Interviewer: The target is the ribosomal processing cysteine protease Prp from Bacillota.

Target sequence: MTKVEFFQDKKSNILGYIIDGHTGYDEYGKDIVCAAVSVLAQTGVISLQRNLKLENLTCVIKDGYIQVELPKKINDDDFKNAQIVLKTVLVGIESIMESYSGYITLKYREV

Starting minibinder sequence: GFRLNFNFNFNFDDDDDSPEALATAMLGAARALMEALANGMSLDELERQLREQGASPEMQRIFRTGYRMAQ

Folding the sequences together gives this model.
Amino acid sequence: MTKVEFFQDKKSNILGYIIDGHTGYDEYGKDIVCAAVSVLAQTGVISLQRNLKLENLTCVIKDGYIQVELPKKINDDDFKNAQIVLKTVLVGIESIMESYSGYITLKYREV
Amino acid sequence: GFRLNFNFNFNFDDDDDSPEALATAMLGAARALMEALANGMSLDELERQLREQGASPEMQRIFRTGYRMAQ
Repeated sequence: MTKVEFFQDKKSNILGYIIDGHTGYDEYGKDIVCAAVSVLAQTGVISLQRNLKLENLTCVIKDGYIQVELPKKINDDDFKNAQIVLKTVLVGIESIMESYSGYITLKYREV
Repeated sequence: GFRLNFNFNFNFDDDDDSPEALATAMLGAARALMEALANGMSLDELERQLREQGASPEMQRIFRTGYRMAQ
């Protein structure tokens, strides 16, 4: 089971996400889904880093784990552009879930 | 053997077409990697095909990392 958690503010803007595929050794099909989710999450991080050039982005990428969080101080234009990138990652994950139901746990946390 | 079916010439630096083009490329890459794993492609073969198809160094790293997360 690949665990995905998106962090939101009170207005449902996305502030970041965590991908965790290290929930024990799972069925063969789960490893494939974790790989797909990883591609989406990494592309989101690259877009935030290179296209938006966000300073102080929290980013951890290691085996079976990806975490990204927007900086607390971020100007309005960068914040709006980051929403496009982060929502794109979410849409991609939802699309995978349509084809591979039961392989992804998607949760939201208000922070 | 299995051949990757994805346009690996996508450039992350091109913002002007961004939201829909980025989403399409991300989903395509994710599905291509899923198909490669489902067909038992080795990491060496994956990387060879990425290079043959002109994948950028960044795209190669994305696929390698995703492949290893599945192991």

Designer: Every structure and every effect on binding here is computed, not measured.

Interviewer: The first candidate carries Met26Tyr and Ile62Thr, in the binder's first and third helices. What do the old residues touch?

Designer: That is unknown, since the starting design has no reliable placement on the target. Predicted affinity stays about level. The candidate has none either, so the starting design remains the current lead.

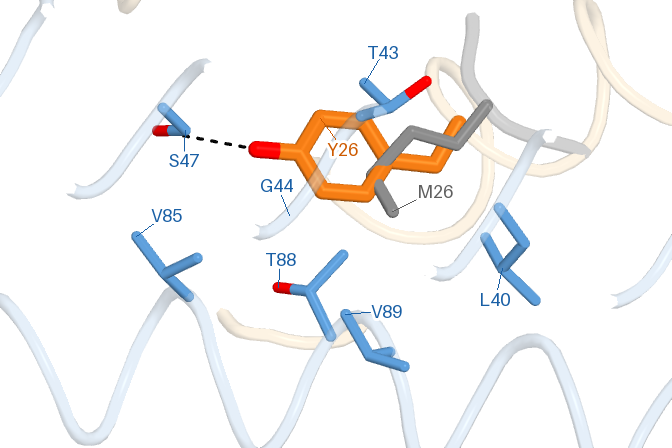
Met26Tyr near target Leu40, Thr43 and Thr88, with the old side chain gray, the new one orange and target residues blue. Here and below, any dashes link polar atoms that lie close in one sampled model; the description keeps to bonds found in a majority of the models.

Interviewer: What about Leu22Glu in the first helix with Met69Gln in the third?

Designer: Again, the old residues have no contacts to go by. Predicted affinity falls. The binding mode remains uncertain, leaving no structural explanation.

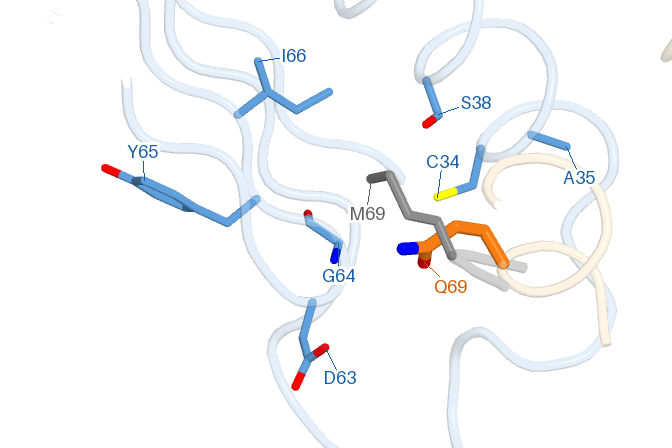
Met69Gln with target Cys34, Ser38 and Gly64.

Interviewer: And Met69Ser alone, replacing that same unplaced methionine?

Designer: This is predicted to stabilize the complex, and it becomes the current lead. The binder now adopts a definite position, with Ser69 hydrogen bonding to the backbone of target Gly64. A small polar side chain may fit where the longer methionine and glutamine do not.

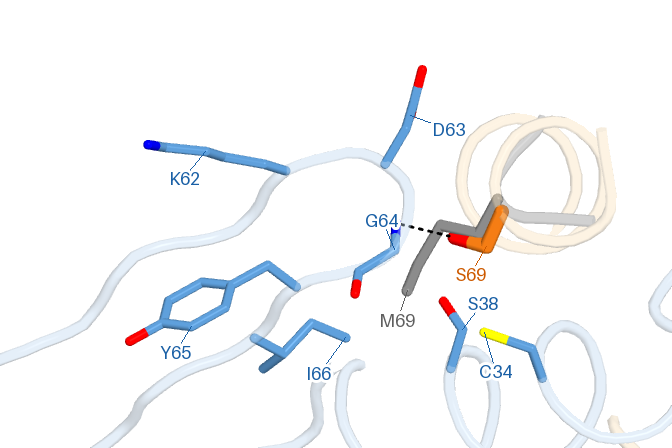
Met69Ser with target Ser38, Asp63 and Gly64.

Interviewer: Next come Leu33Lys, Arg61Glu and Arg68Glu. In the first helix, Leu33 rests on target Ala35 and Val39. In the third, Arg61 grazes target Gln42 and Arg68 lies against target Asp63.

Designer: Predicted affinity falls sharply, and the binder loses its defined position. Lysine brings charge to a hydrophobic patch, and Glu68 could repel the target's aspartate. Either is plausible, but the three mutations are not separated.

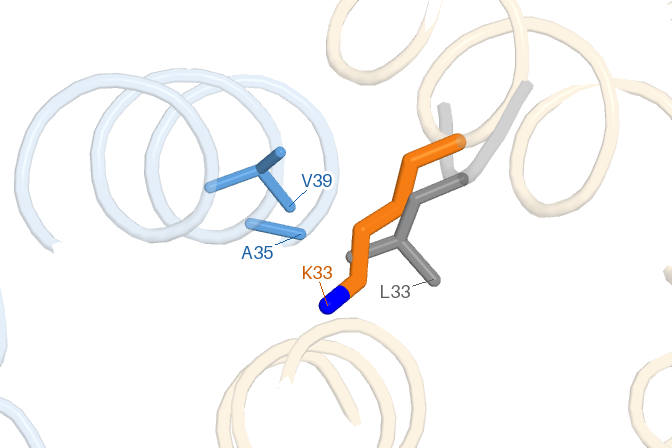
Leu33Lys with target Ala35 and Val39.

Interviewer: Gly66, in the third helix, only brushes target Ala35, Ser38, Val39 and Gln42. What does Gly66Tyr do?

Designer: It is predicted to destabilize the complex greatly, and no dependable arrangement emerges. The ring may be hard to accommodate as this particular lead sits on the target.

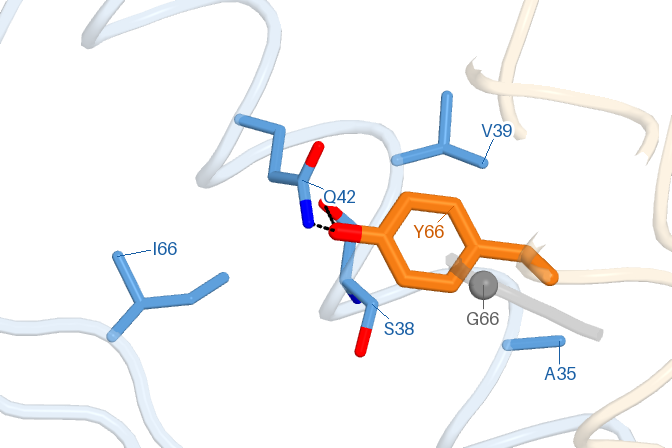
Gly66Tyr with target Ala35, Ser38, Val39 and Gln42.

Interviewer: How about Ala29Ile, where the first helix just reaches target Val39?

Designer: There is a large fall in predicted affinity, with no clear docking. Light contact need not mean spare room, and a branched side chain probably crowds the neighboring helices.

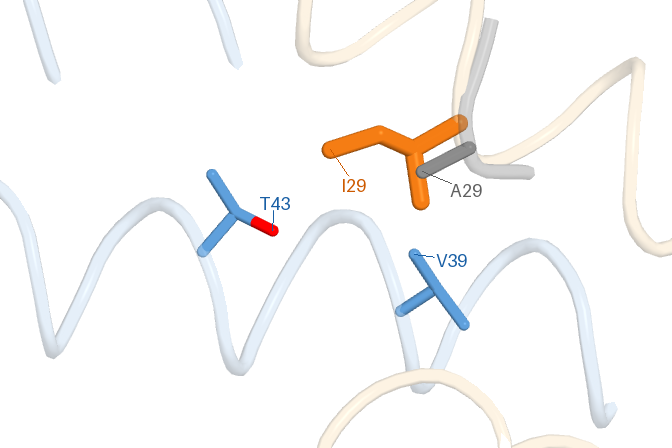
Ala29Ile with target Val39 and Thr43.

Interviewer: Take Asp13Glu, Leu22Met and Arg61Gln. Loop residue Asp13 forms a salt bridge with target Arg50, Leu22 leans on target Ser47, and Arg61 skims target Gln42.

Designer: Predicted affinity is essentially unchanged, so the current lead stays. Glu13 trades the salt bridge for a backbone hydrogen bond to target Asn51, Met22 meets target Thr88, and Gln61 still skims target Gln42. Binder Leu27 also reaches target Ile96. Gains and losses may cancel.

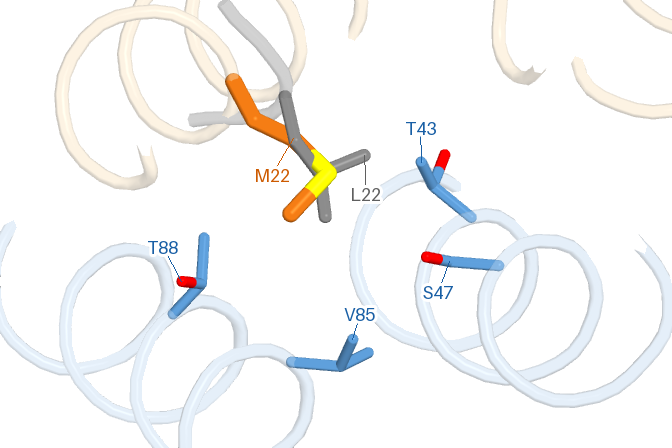
Leu22Met with target Ser47, Val85 and Thr88.

Interviewer: Met26 nestles among target Leu40, Thr43, Thr88 and Val89. What happens with Met26Leu?

Designer: Predicted affinity falls steeply, and the placement becomes unreliable. Leucine is also hydrophobic, so shape is the likely issue: methionine's flexible, unbranched chain can reach between target helices where a forked one may not.

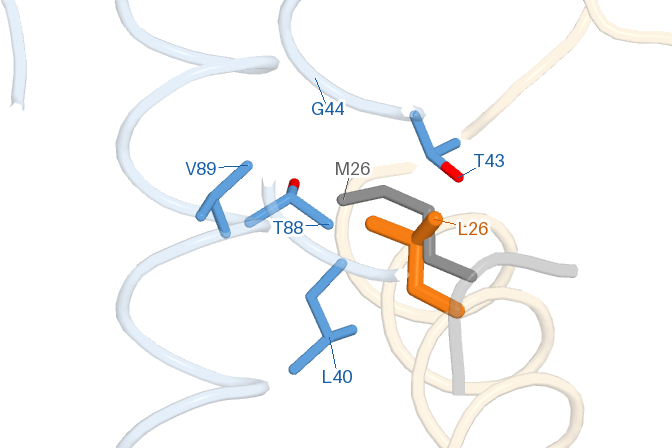
Met26Leu with target Leu40, Thr43, Thr88 and Val89.

Interviewer: And Ser69Thr, at the serine that hydrogen bonds to target Gly64?

Designer: The mutation is predicted to destabilize the complex severely, leaving its geometry unresolved. Threonine keeps the hydroxyl but adds a methyl group. Together with methionine and glutamine, that suggests a very tight space.

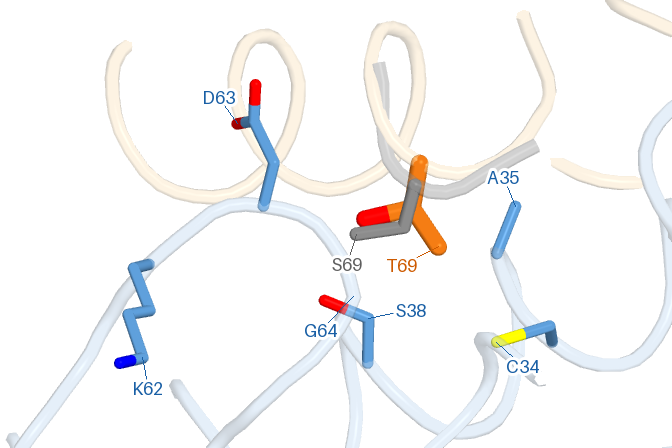
Ser69Thr with target Cys34, Ser38 and Gly64.

Interviewer: Now Ala30Gln and Ala38Glu, both in the first helix. Ala30 sits against target Ala36, Val39 and Leu40, while Ala38 hardly reaches target Ile32.

Designer: Predicted affinity rises sharply, making this the current lead. Gln30 contacts target Ala36, Leu40 and Ile96, while Glu38 lies against target Ile32 and hydrogen bonds to target Tyr100. The longer side chains seem to span gaps that alanine leaves, though neither can take sole credit.

Elsewhere, binder Asp15 gains a salt bridge to target Lys53, and binder Pro19 and Leu22 reach target Asn81 and Asn51, respectively. Contacts with target Val89, Gly92 and Asp63 are lost, hinting that the binder shifts.

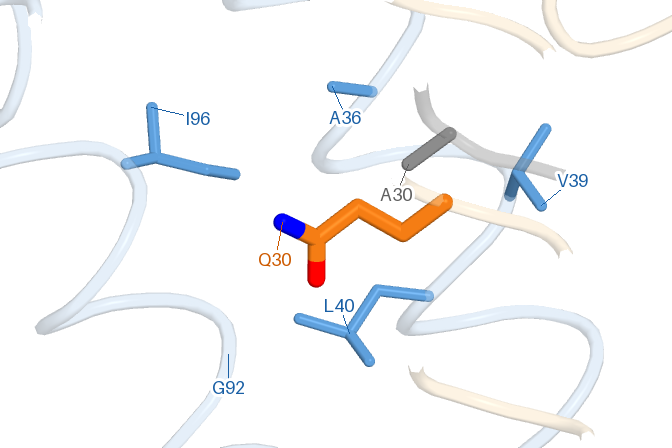
Ala30Gln with target Ala36, Leu40, Gly92 and Ile96.

Interviewer: What of Ala23Val with Met34Ile, along the same helix? Ala23 touches target Thr88, and Met34 covers target Ile32, Ala36 and Tyr100.

Designer: The pair is predicted to destabilize the complex. Val23 keeps its partner, but Ile34 misses target Tyr100. Backbone hydrogen bonds to target Asn51 and Gln42 disappear, as does binder Pro19's contact with target Asn81. Both new residues branch next to the backbone, which may suit this helix poorly.

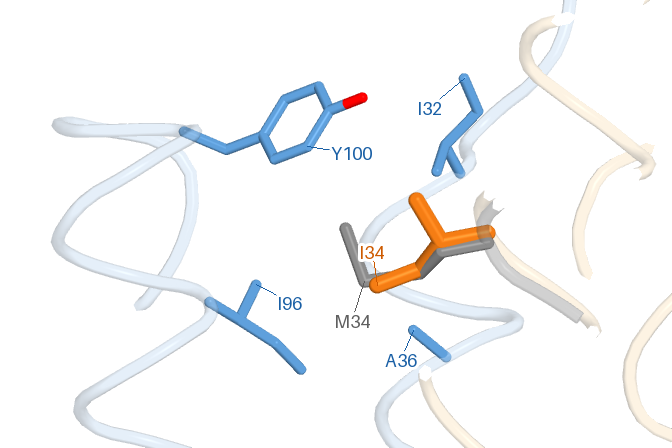
Met34Ile with target Ile32, Ala36 and Tyr100.

Interviewer: Consider Asp15Pro, Pro19Ala and Ala23Ile. Loop residue Asp15 pairs with target Lys53, Pro19 in the first helix meets target Asn81 and Ile84, and Ala23 touches target Thr88.

Designer: Predicted affinity falls. Pro15 loses the salt bridge and only brushes target Asn51, Ala19 keeps just target Ile84, and Ile23 touches target Ile84 and Thr88. Binder Leu22 loses target Leu52, and binder Met26 loses target Leu40 and Gly44. Bulk at position 23 may prop the helix away, although the other mutations could contribute.

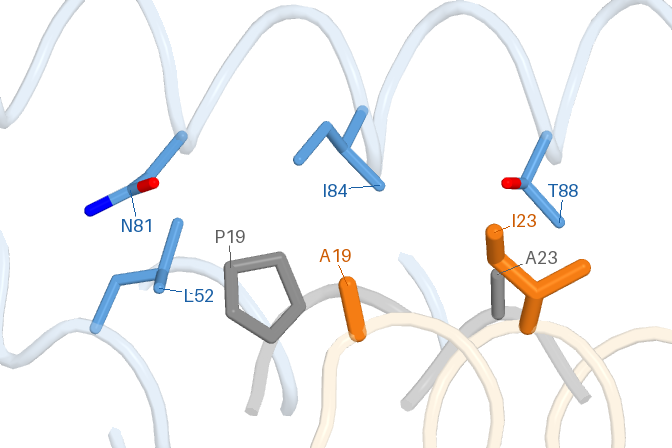
Pro19Ala and Ala23Ile with target Asn81, Ile84 and Thr88.

Interviewer: Then Asp15Glu, Met34Leu and Gly66Tyr. Asp15 has its salt bridge, Met34 covers target Ile32, Ala36 and Tyr100, and Gly66 lightly faces target Ala35, Ser38, Val39 and Gln42.

Designer: This candidate is predicted to stabilize the complex and becomes the current lead. Tyr66 packs against all four of those target residues and hydrogen bonds to Gln42. Leu34 keeps target Ile32 and Ala36, binder Ala70 gains target Ile32, and Glu15 has no lasting partner. Binder Glu58 loses target Ile46, while binder Ile62 loses target Val39 and its hydrogen bond to target Gln42.

Gly66Tyr alone sharply lowered predicted affinity in an earlier lead. Perhaps Gln30 and Glu38, or the accompanying mutations, now let the ring fit, but its own contribution is not isolated.

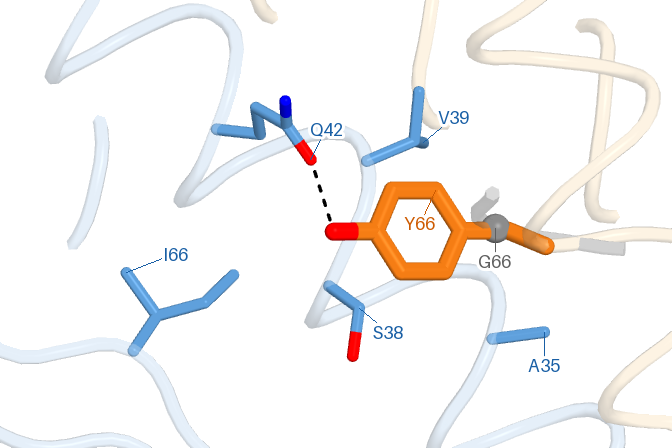
Gly66Tyr with target Ala35, Ser38, Val39 and Gln42.

Interviewer: How do Pro19Thr and Leu33Arg fare? Pro19 rests on target Asn81 and Ile84, and Leu33 on target Ala35 and Val39.

Designer: Predicted affinity falls a long way, and the binder finds no settled position. As with lysine earlier, charge at position 33 probably suits that nonpolar patch badly, though losing the proline may matter too.

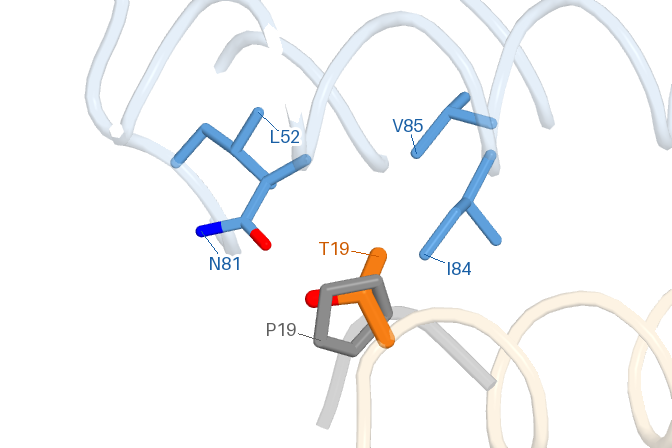
Pro19Thr with target Asn81, Ile84 and Val85.

Interviewer: Next are Asp17Ser, Leu27Ala and Gln71Asn. Loop residue Asp17 grazes target Asn51, Leu27 in the first helix contacts target Thr88, and the terminal Gln71 makes a backbone hydrogen bond with target Gly29.

Designer: Together they are predicted to destabilize the complex heavily, with no trustworthy placement. Lost hydrophobic surface at position 27 is one possible cause. Asparagine could in principle keep the backbone bond.

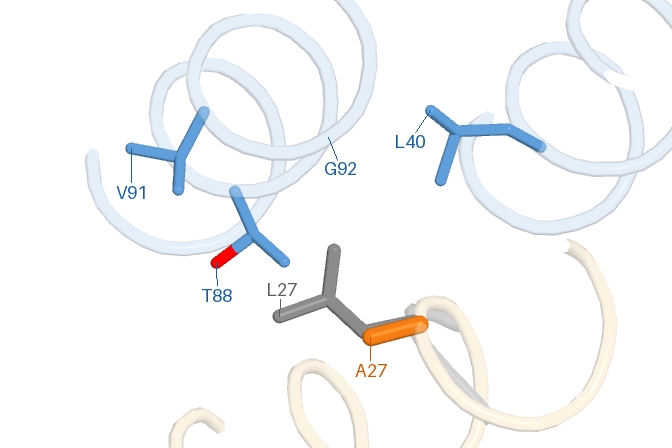
Leu27Ala with target Leu40, Thr88 and Gly92.

Interviewer: And Asp17Leu with Glu38Ser? Asp17 has only that faint contact, while Glu38 hydrogen bonds to target Tyr100.

Designer: The fall in predicted affinity is large, and the docking becomes uncertain. Serine is probably too short to reach the tyrosine. However, both candidates that replace Asp17 do badly, so it may matter more than its contact suggests.

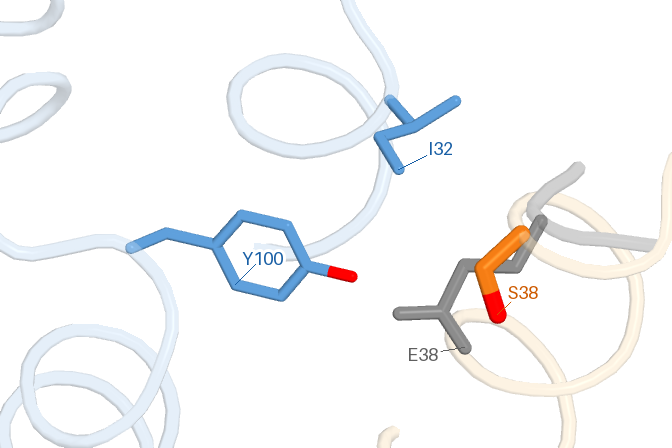
Glu38Ser with target Ile32 and Tyr100.

Interviewer: Leu34 lies on target Ile32 and Ala36. What about Leu34Trp?

Designer: Predicted affinity falls drastically, and no convincing binding mode remains. This site accommodates methionine and leucine, so tryptophan's rigid double ring is probably too large.

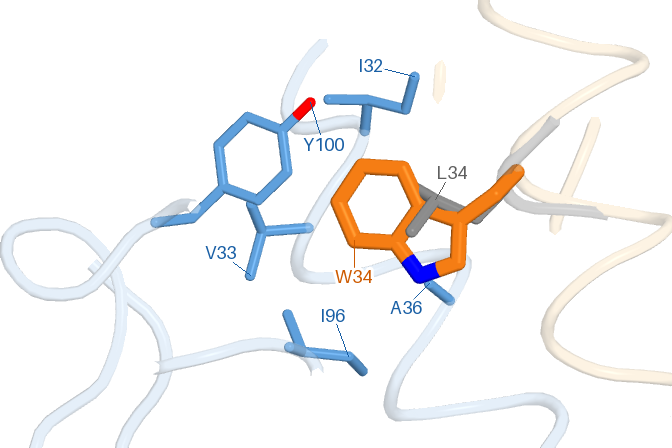
Leu34Trp with target Ile32, Ala36 and Tyr100.

Interviewer: What happens with Leu27Arg and Ala29Leu? Leu27 contacts target Thr88, and Ala29 just brushes target Val39 and Thr43.

Designer: They are predicted to destabilize the complex greatly, again leaving the binder without a clear position. Leucine may crowd position 29, as isoleucine seemed to, and arginine may be a poor substitute for nonpolar packing at 27.

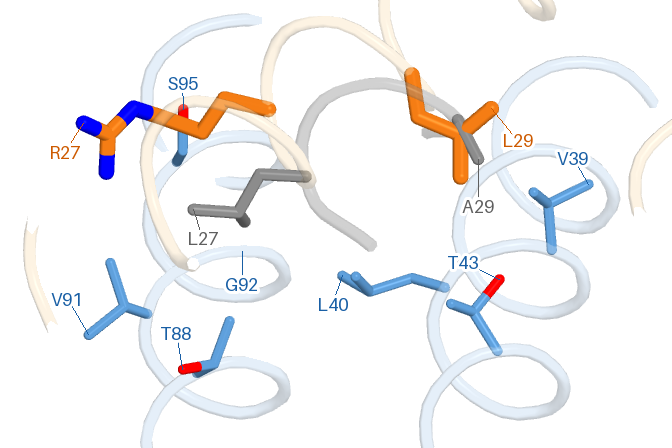
Leu27Arg and Ala29Leu with target Val39, Thr43, Thr88 and Gly92.

Interviewer: Which design comes out best overall?

Designer: The one carrying Asp15Glu, Ala30Gln, Met34Leu, Ala38Glu, Gly66Tyr and Met69Ser. Its predicted affinity is far above the starting design's, and its interface is modelled with confidence.

Final sequence: GFRLNFNFNFNFDDEDDSPEALATAMLGAQRALLEALENGMSLDELERQLREQGASPEMQRIFRTYYRSAQ

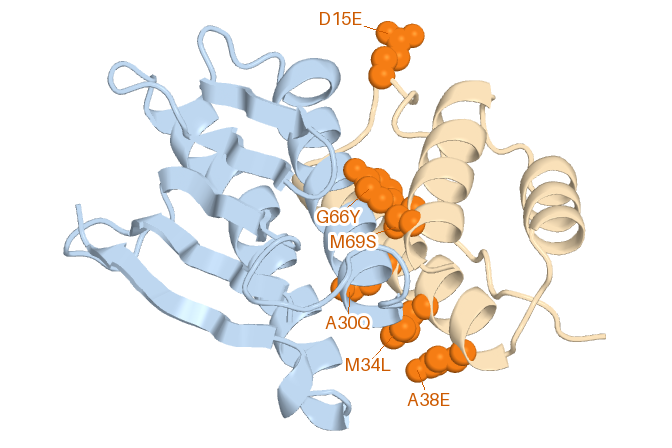
The whole final complex, with the target pale blue, the binder pale orange and side chains that differ from the start as orange spheres.

Interviewer: So what does this target want from a binder?

Designer: The predictions favor a first helix with a closely fitted, mostly nonpolar face. Flexible Met26 sits among target Leu40, Thr43, Gly44, Val85 and Thr88, flanked by binder Pro19, Leu22, Ala23 and Leu27. Leucines at 33, 34 and 37 cover the patch formed by target Ile32, Ala35, Ala36 and Val39. Long polar side chains add hydrogen bonds, from Gln30 to the backbone of target Gly92 and from Glu38 to target Tyr100.

On the third helix, Glu58 forms a salt bridge with target Arg50, and Ile62 and Tyr66 meet target Gln42, though tyrosine is favored only in the later sequence context. Serine is preferred at 69, even though its bond to target Gly64 is not a steady final contact. At the edges, binder Phe12 packs against target Thr43 and Ile46, and the backbone of binder Ala70 and Gln71 hydrogen bonds to target Gly29.

The clearest things to avoid in these predictions are leucine at 26, bulk at 29, tryptophan at 34 and even slight enlargement of Ser69. Charge at 33, branching at 23, shortening Glu38 and replacing Asp17 or Leu27 also look unfavorable, though that evidence comes only from combined mutations.